# A minibinder for a bacterial thioesterase

The target was a thioesterase from an Alphaproteobacteria bacterium, possibly one domain of a larger protein. The site brought together its N-terminal stretch, a strand and the adjoining loop, the end of a central helix, and the C-terminal helix, offering hydrophobic patches with polar and charged groups around them.

Target sequence: MNEQLPMSWADFRGQAGQLYDGHAGILGELGVVIESLAEDGLRIRLPQNPACVGDPEWQVVHSGLLMIMLDTVCGLATIQKLANPAPIATLDLRVDYLRAVPASQDVLVTGQCYKLGRNVGFAKGIAYTHDAEDPAAIANGTFMLGTAGDTPPMAAALKAAGR

The starting minibinder, with three helices: SPLKDNIEDTEEALEVLRKIVHKLPPEKAKETKTLIKILEKQLKRLKKLKEDEDDGDGDEDEIQSAIGYAKFIMMMALAVLKSP

The two are predicted to dock like this:
Amino acid sequence: MNEQLPMSWADFRGQAGQLYDGHAGILGELGVVIESLAEDGLRIRLPQNPACVGDPEWQVVHSGLLMIMLDTVCGLATIQKLANPAPIATLDLRVDYLRAVPASQDVLVTGQCYKLGRNVGFAKGIAYTHDAEDPAAIANGTFMLGTAGDTPPMAAALKAAGR
Amino acid sequence: SPLKDNIEDTEEALEVLRKIVHKLPPEKAKETKTLIKILEKQLKRLKKLKEDEDDGDGDEDEIQSAIGYAKFIMMMALAVLKSP
Repeated sequence: MNEQLPMSWADFRGQAGQLYDGHAGILGELGVVIESLAEDGLRIRLPQNPACVGDPEWQVVHSGLLMIMLDTVCGLATIQKLANPAPIATLDLRVDYLRAVPASQDVLVTGQCYKLGRNVGFAKGIAYTHDAEDPAAIANGTFMLGTAGDTPPMAAALKAAGR
Repeated sequence: SPLKDNIEDTEEALEVLRKIVHKLPPEKAKETKTLIKILEKQLKRLKKLKEDEDDGDGDEDEIQSAIGYAKFIMMMALAVLKSP
């Protein structure tokens, strides 16, 4: 219902990079878009791209790129659950690579925070091509929650930025 | 209350976004319009949660999650406005 949000990763990263540290800069260069900011999970799309091949002989999406995408969506899904968004850091991310993904296909990656403790968030993610019930990779991650300071009212920040 | 404060912040944020969206480059305007629609839906949800809270039927975990989601979407709107 609220998943229709074709936003380029480059537009998104400017603010999210202050809350989340990682390798997410490359995602903008590869044309990743955010397709859904649904409350129960994020979804991003990596458009098919020969540049995503880690080795020309294999013609498959680099496993490191899948890991970066899974880490990114799981971390953002965790931030999404915080009543006061705060910086987070990945404590652990374990990825099970179930099958190779041809570089000729788009990759969808989703992440969901399924438990939020006092100091640690828990998220799961999947990467797939067409059917979320047939994932190419599955991830489980834990994220250190930063200092939960009071977030100032967002309306004032928006007003300032819109000048 | 945190829920009341979040509702007021969301209402004010929507007022700001609706005013400025017409001044944005086409790509940013499209993205911002989508975020406005999401925030409008979320505002209705926040108000329903406030009614439930006032009636003694509040779910604190759902309330905290709904507050966080509203802030997250407003942060995404800020990212669009600040991008190059």

Every structure and every effect on binding described here was predicted by computation, and none was measured. Each mutant was made from the best design so far, the template, and compared with it.

At the outset, the binder's first helix lay against the target's Pro153 to Lys159, and its second passed the target's Leu5, Met7 and Glu39. Its third ran across the middle of the site, over the target's Phe12, Gln15, Leu37 and Gln80.

1. The first mutant combined E31L and L35F in helix 2 with A79G in helix 3, and was expected to help binding. The binder's Glu31 had rested on the target's Met7, close to the like charge of Asp11. Leucine removed that charge and lay against both Leu5 and Met7. Binder Phe35 traded the target's Leu5 for Leu37 while keeping Met7, and Gly79 gave up alanine's packing on the target's Phe12 and Gln15. Relief of repulsion was a plausible reason for the gain, although the replacements were not tested separately. This became the template.

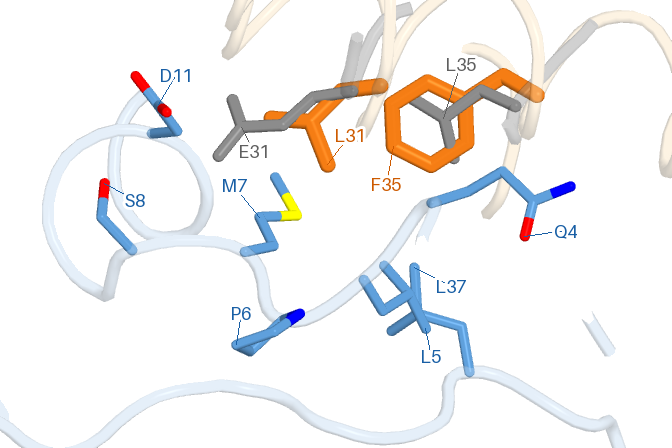
E31L and L35F near the target's Leu5, Met7, Asp11 and Leu37, with old side chains in gray, new ones in orange and target residues in blue. Only one of the repeated predictions is pictured each time, with dashes for its possible hydrogen bonds; the text goes by what most predictions agree on, which may be fewer bonds.

2. K23Q in helix 1, with V80L and K82R in helix 3, was expected to hurt. Binder Gln23 lost lysine's faint touch on the target's Gly162, Leu80 met the target's Asp11 just as valine had, and Arg82 only grazed the target's Ala161. Elsewhere the binder's Phe72 gained packing, while its Ile67 and Lys71 slipped off the target's Ala83. The larger side chains may have shifted helix 3 without finding new partners themselves.

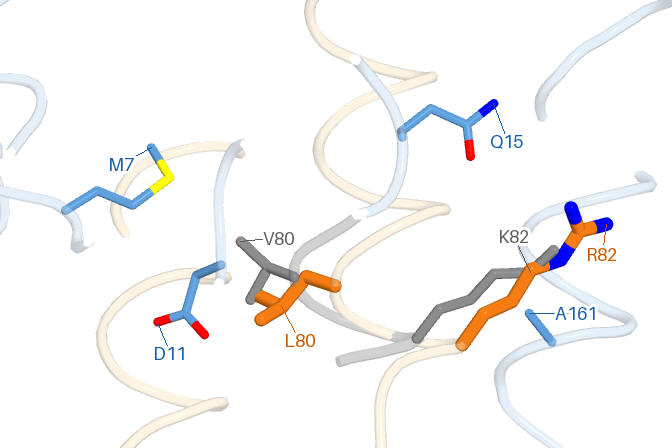
V80L and K82R beside the target's Met7, Asp11, Gln15 and Ala161.

3. Next came K30R in helix 2 and I73M in helix 3, a pair expected to hurt binding. The binder's Lys30 had no lasting partner, whereas arginine hydrogen-bonded to the backbone of the target's Pro6. Methionine, like isoleucine, sat on the target's Leu37. However, the binder's Glu27 now approached the target's Asp11, and helix 3 lost packing on the target's Ala83 and a backbone hydrogen bond to Gln80. One new bond apparently could not pay for all that.

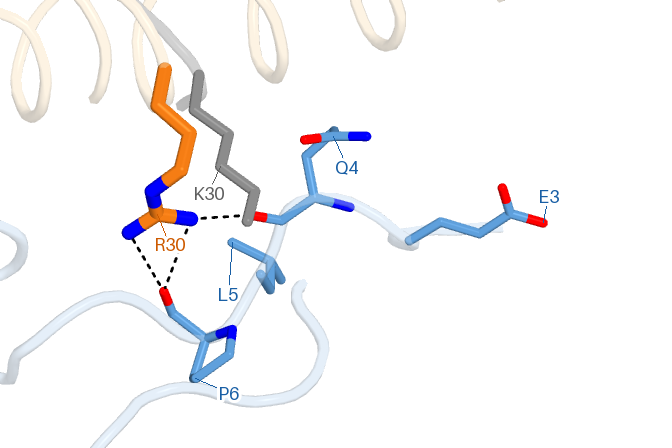
K30R with the target's Glu3, Gln4, Leu5 and Pro6.

4. K30E in helix 2, together with G79A in helix 3, was expected to help. Binder position 30 had no steady contact as either lysine or glutamate. Where Gly79 had only brushed the target's Asp11 and Gln15, the restored alanine packed against Gln15, though the binder's Leu31 left the target's Met7. Alanine also favors a helix more than glycine does, so it may have improved both fit and fold. Both replacements entered the template.

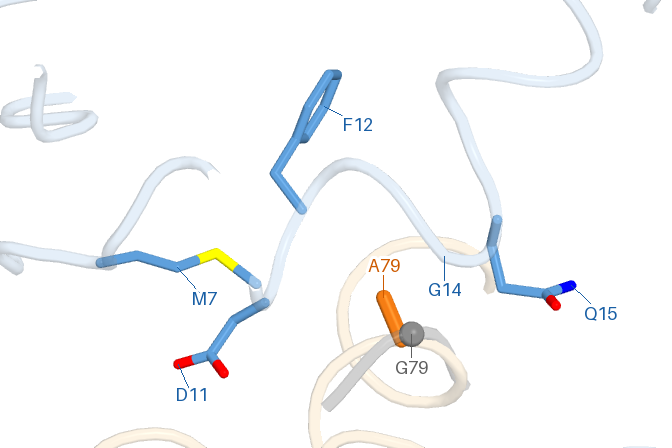
G79A among the target's Asp11, Phe12 and Gln15.

5. With I67L and L81V, both in helix 3, the mutant was expected to hurt binding badly. Binder residue 67 still touched the target's Ala83, and residue 81 still touched its Ala161. The one loss was the hydrogen bond from the binder's Lys71 to the backbone of the target's Ala83. Valine is shorter than leucine and less suited to a helix, but the contacts hardly explained so large an effect.

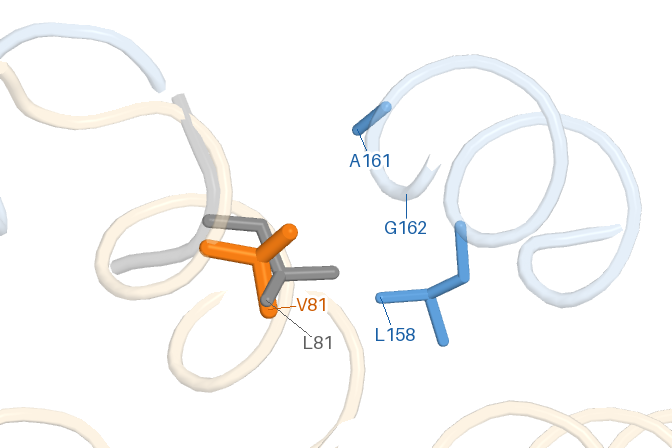
L81V near the target's Leu158, Ala161 and Gly162.

6. D9E in helix 1 and L31I in helix 2 were together expected to hurt a great deal. The binder's Asp9 had packed on the target's Pro153 and Met154 and hydrogen-bonded to the backbone of Met154 and Ala155, as a short carboxylate can at the start of a helix. Glutamate, one carbon longer, held only Met154. Binder Ile31 merely skimmed the target's Leu5, on which leucine had packed, and the binder's Ala13 and Leu78 lost contacts too. Both positions seemed sensitive to side-chain shape.

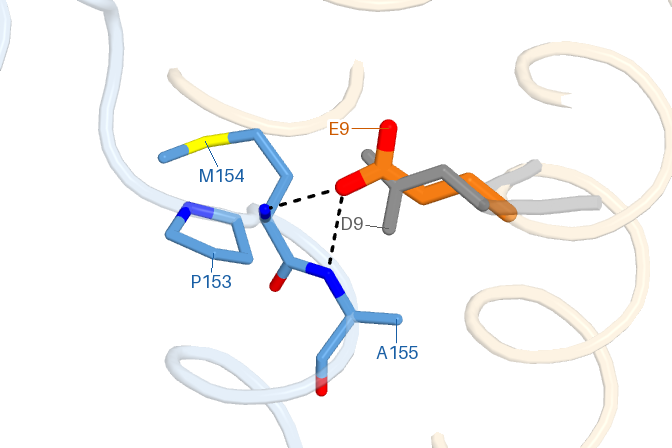
D9E facing the target's Pro153, Met154 and Ala155.

7. This mutant carried G68Q and K82Y in helix 3, and was expected to hurt severely. Binder Gly68 had lain lightly against the target's Gln80 to Ala83. Glutamine there bonded to the backbone of the target's Lys81 and packed on Lys81 and Leu82. Binder Tyr82 covered the target's Gly14, Gln15 and Ala161, more than lysine had. Yet the binder's Gln64 and Ile67 came away from the target's Ala83, and its Tyr69 from Ala38, suggesting that the added bulk propped the helix out of position.

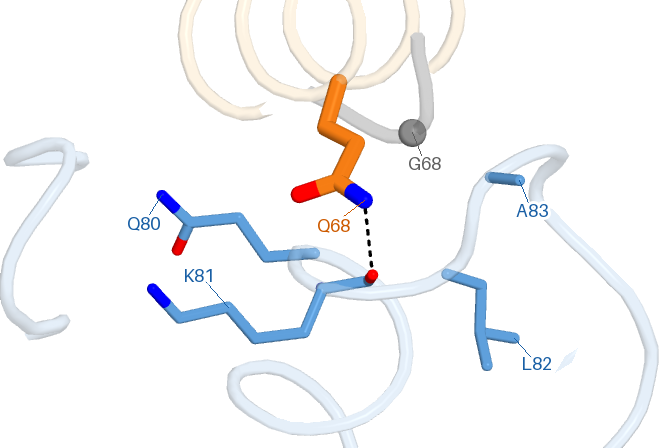
G68Q against the target's Gln80, Lys81, Leu82 and Ala83.

8. For D9I in helix 1 with M76A in helix 3, the expectation was that binding would be hurt considerably. Isoleucine's side chain cannot form hydrogen bonds, and binder position 9 lost all steady contact with the target. The binder's Met76 had spanned the target's Phe12 and Leu37, while alanine reached only Phe12. Neighbors gained some packing, but the mutant had given up both a polar anchor and part of its hydrophobic center, and either loss could have mattered.

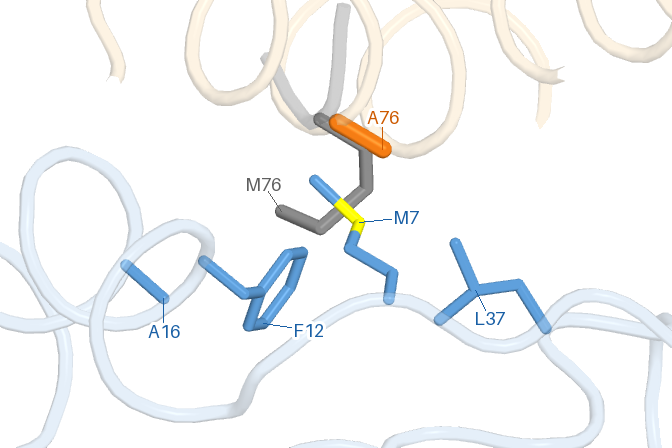
M76A with the target's Met7, Phe12, Ala16 and Leu37.

9. A13Y and V16Q in helix 1, joined by M74A in helix 3, were expected to hurt greatly. No reliable binding arrangement emerged, so only the old contacts offered clues. Binder Ala13 had rested on the target's Ala155, Val16 on its Leu158 and Lys159, and Met74 on its Met154 and Leu158. Crowding from tyrosine, polarity from glutamine and a gap left by alanine were all possible problems along this largely hydrophobic helix.

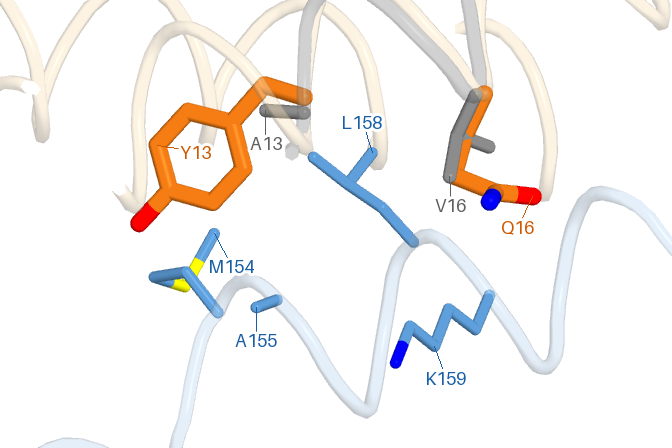
A13Y and V16Q alongside the target's Met154, Ala155, Leu158 and Lys159.

10. Two shortening replacements, E12D in helix 1 and L31V in helix 2, were expected to hurt. Binder residue 12 made only glancing contact with the target's Ala155 in either form. Val31 packed on the target's Met7 instead of Leu5, and the binder's Lys71 gained a hydrogen bond to the target's Asn84. Like isoleucine earlier, valine branches near the backbone and may have suited position 31 less well than leucine, though neither was tried alone.

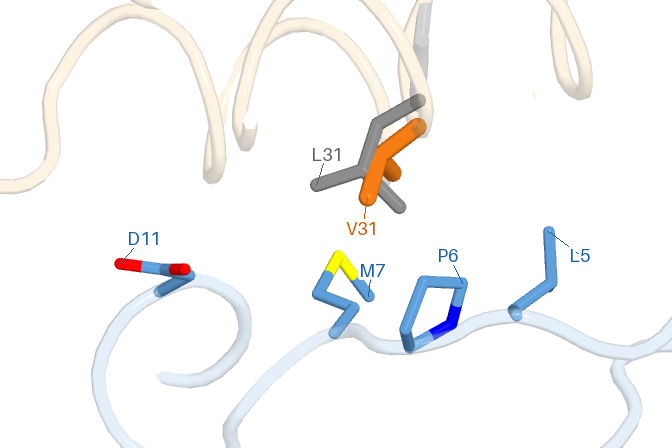
L31V near the target's Leu5, Pro6, Met7 and Asp11.

11. V16Y in helix 1 and I38L in helix 2 followed, and were expected to help. Binder Tyr16 kept valine's partners, the target's Leu158 and Lys159, but offered them a broad ring. The binder's Glu12 now formed a salt bridge with that lysine. Binder Leu38 settled against the target's Glu3, which isoleucine had scarcely reached. These gains presumably outweighed some losses along helix 3, including the bond from the binder's Tyr69 to the target's Leu37 backbone. The mutant took over as the template.

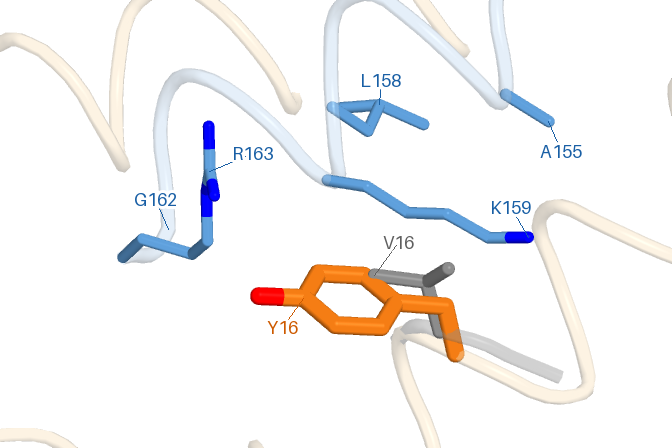
V16Y beside the target's Ala155, Leu158, Lys159 and Gly162.

12. In helix 3, M75F and L78E were expected to hurt binding substantially. Binder Phe75 kept methionine's contact with the target's Leu19 and added Gln15. The binder's Leu78 had nestled among the target's Gln15, Ala157 and Leu158, whereas glutamate made only a hydrogen bond to Gln15. Binder Phe72 and Met76 also lost packing, on the target's Phe12 and Ile34 respectively. Putting a charge into a hydrophobic niche was the likelier cost, although the rigid ring at 75 may have contributed.

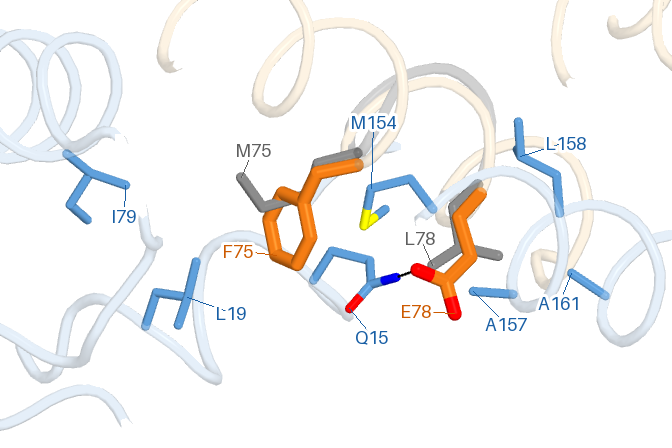
L78E and M75F among the target's Gln15, Leu19, Ala157 and Leu158.

13. The combination of A13I in helix 1 with L38E and R45D in helix 2 was expected to hurt heavily. The complex could not be modelled with confidence. In the template, binder Leu38 lay on the target's Glu3 and Arg45 formed a salt bridge with its Glu39, so both new acids would probably have faced like charges. Isoleucine at binder position 13 also added bulk where alanine had fitted against the target's Ala155.

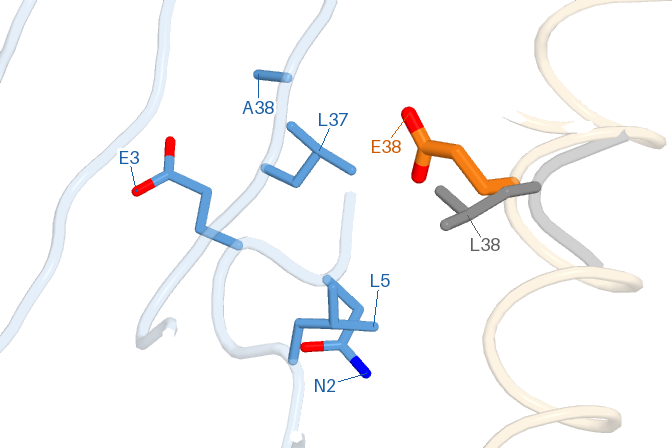
L38E with the target's Glu3, Leu5, Leu37 and Ala38.

14. F72Y and L78F, both in helix 3, were expected to hurt markedly. Again there was no trustworthy arrangement to inspect. The binder's Phe72 had been surrounded by the target's Phe12, Leu37, Ile79 and Gln80, where an added hydroxyl might have lacked room or a partner. Phenylalanine at binder position 78 kept leucine's hydrophobicity, but may have been too large for the space by the target's Ala157 and Leu158.

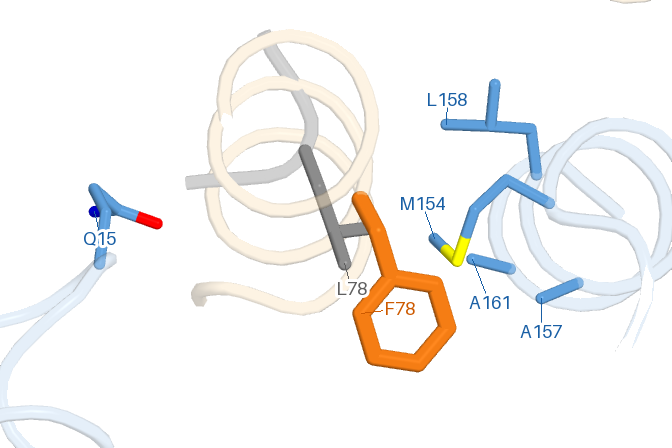
L78F next to the target's Gln15, Met154, Ala157 and Leu158.

15. Reversing an earlier replacement with F35L in helix 2, and adding K82E in helix 3, was expected to help. Binder Leu35 packed on the target's Leu5, as phenylalanine had in the template. Binder Glu82 exchanged lysine's contact with the target's Ala161 for a hydrogen bond to Gln15. The binder's Thr34 also reached the target's Leu5, and its Gln42 and Ser65 bonded to Glu39, so the smaller leucine may have let helix 2 seat better. Both replacements were carried forward.

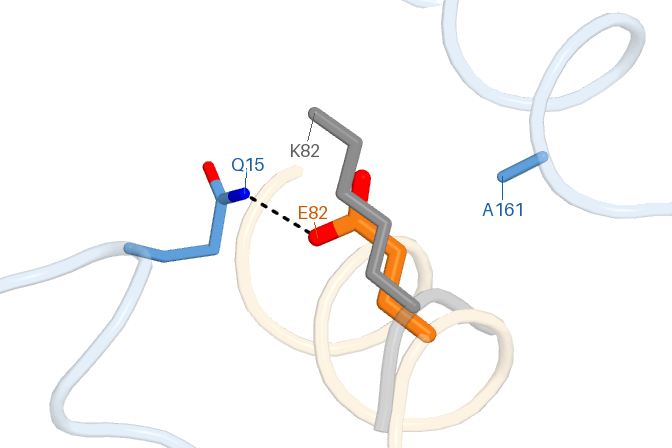
K82E with the target's Gln15 and Ala161.

16. Y16V, L31K and E82K, one in each helix, were expected to hurt. Binder Val16 still met the target's Leu158 and Lys159, but the salt bridge from the binder's Glu12 to Lys159 disappeared. Binder Lys31 paired with the target's Asp11 at the price of leucine's packing on Leu5 and Met7. Binder Lys82 returned to the target's Ala161 and lost the bond to Gln15. The new charge pair seemed insufficient to offset these losses.

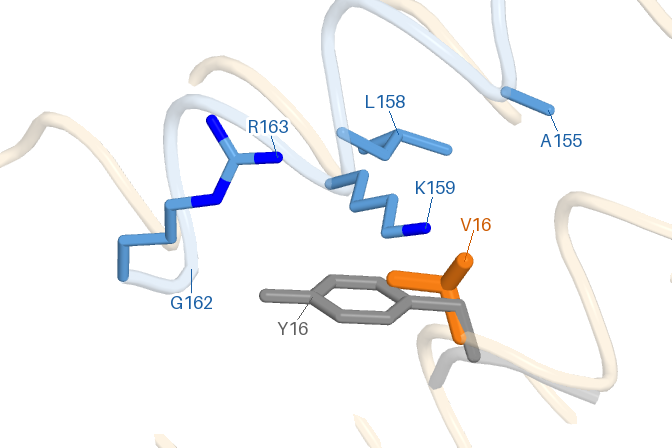
Y16V near the target's Ala155, Leu158 and Lys159.

17. D9E and Y16P in helix 1, with E82R in helix 3, were expected to hurt binding sharply. This time binder Glu9 kept both backbone hydrogen bonds, though it again lost the target's Pro153. Binder Arg82 bonded to the target's Gln15 as glutamate had. Pro16 still touched the target's Leu158 and Lys159, but the binder's Glu12 lost its contacts, including the salt bridge. Proline lacks the backbone NH that a helix needs, so distortion of helix 1 was a reasonable suspect.

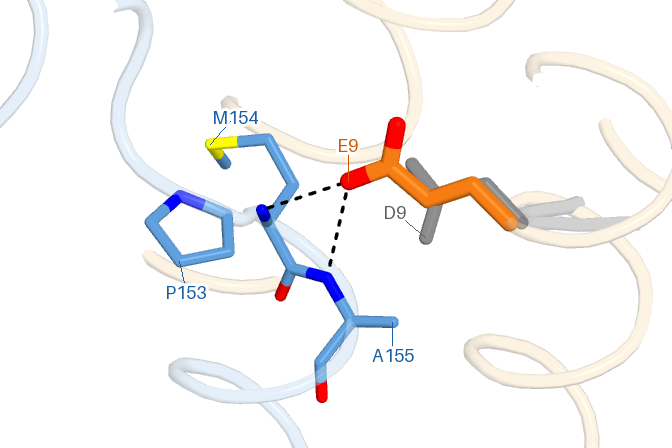
D9E beside the target's Pro153, Met154 and Ala155.

The best design overall was mutant 15: SPLKDNIEDTEEALEYLRKIVHKLPPEKAELTKTLIKLLEKQLKRLKKLKEDEDDGDGDEDEIQSAIGYAKFIMMMALAVLESP

It differed from the start by V16Y, K30E, E31L, I38L and K82E, with positions 35 and 79 back at their original residues. It was predicted to bind far better than the start, and its interface was modelled with confidence.

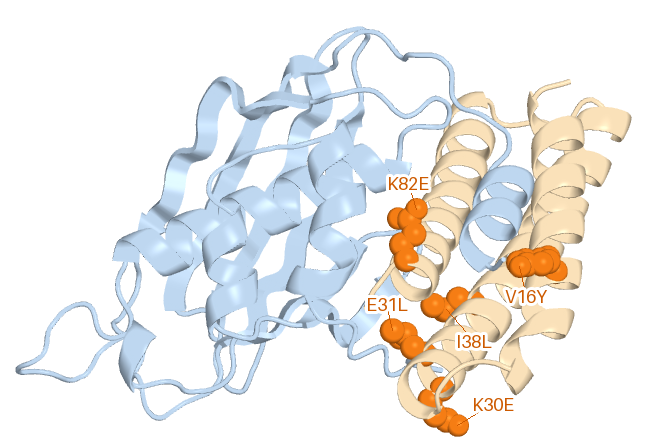
The whole final complex, with the target in pale blue, the binder in pale orange and side chains that differ from the start as orange spheres.

What, then, did this target want? Replacements always came in groups, so each preference is an inference. At the center, the predictions favored hydrophobic side chains of the right size in helix 3: binder Phe72 and Met76 over the target's Phe12 and Leu37, Met75 on Leu19, Leu78 by Ala157 and Leu158, and a small Ala79 against Gln15. Around them, binder Tyr69 and Lys71 bonded to the target's backbone, Gly68 left room for a close approach, and Glu82 reached the target's Gln15.

In helix 1, they favored a short Asp9 for the target's backbone at Met154 and Ala155, a small Ala13, and an aromatic Tyr16, whose presence accompanied the salt bridge from binder Glu12 to the target's Lys159. In helix 2, they favored leucines at 31, 35 and 38 along the target's N-terminal stretch, and a positive Arg45 opposite its Glu39.

The predictions argued against acids facing the target's Glu3, Asp11 or Glu39, extra bulk at binder positions 13, 68, 72 and 78, a charge at 78, and proline within helix 1. A new hydrogen bond or salt bridge was seldom enough when existing packing was lost along with it.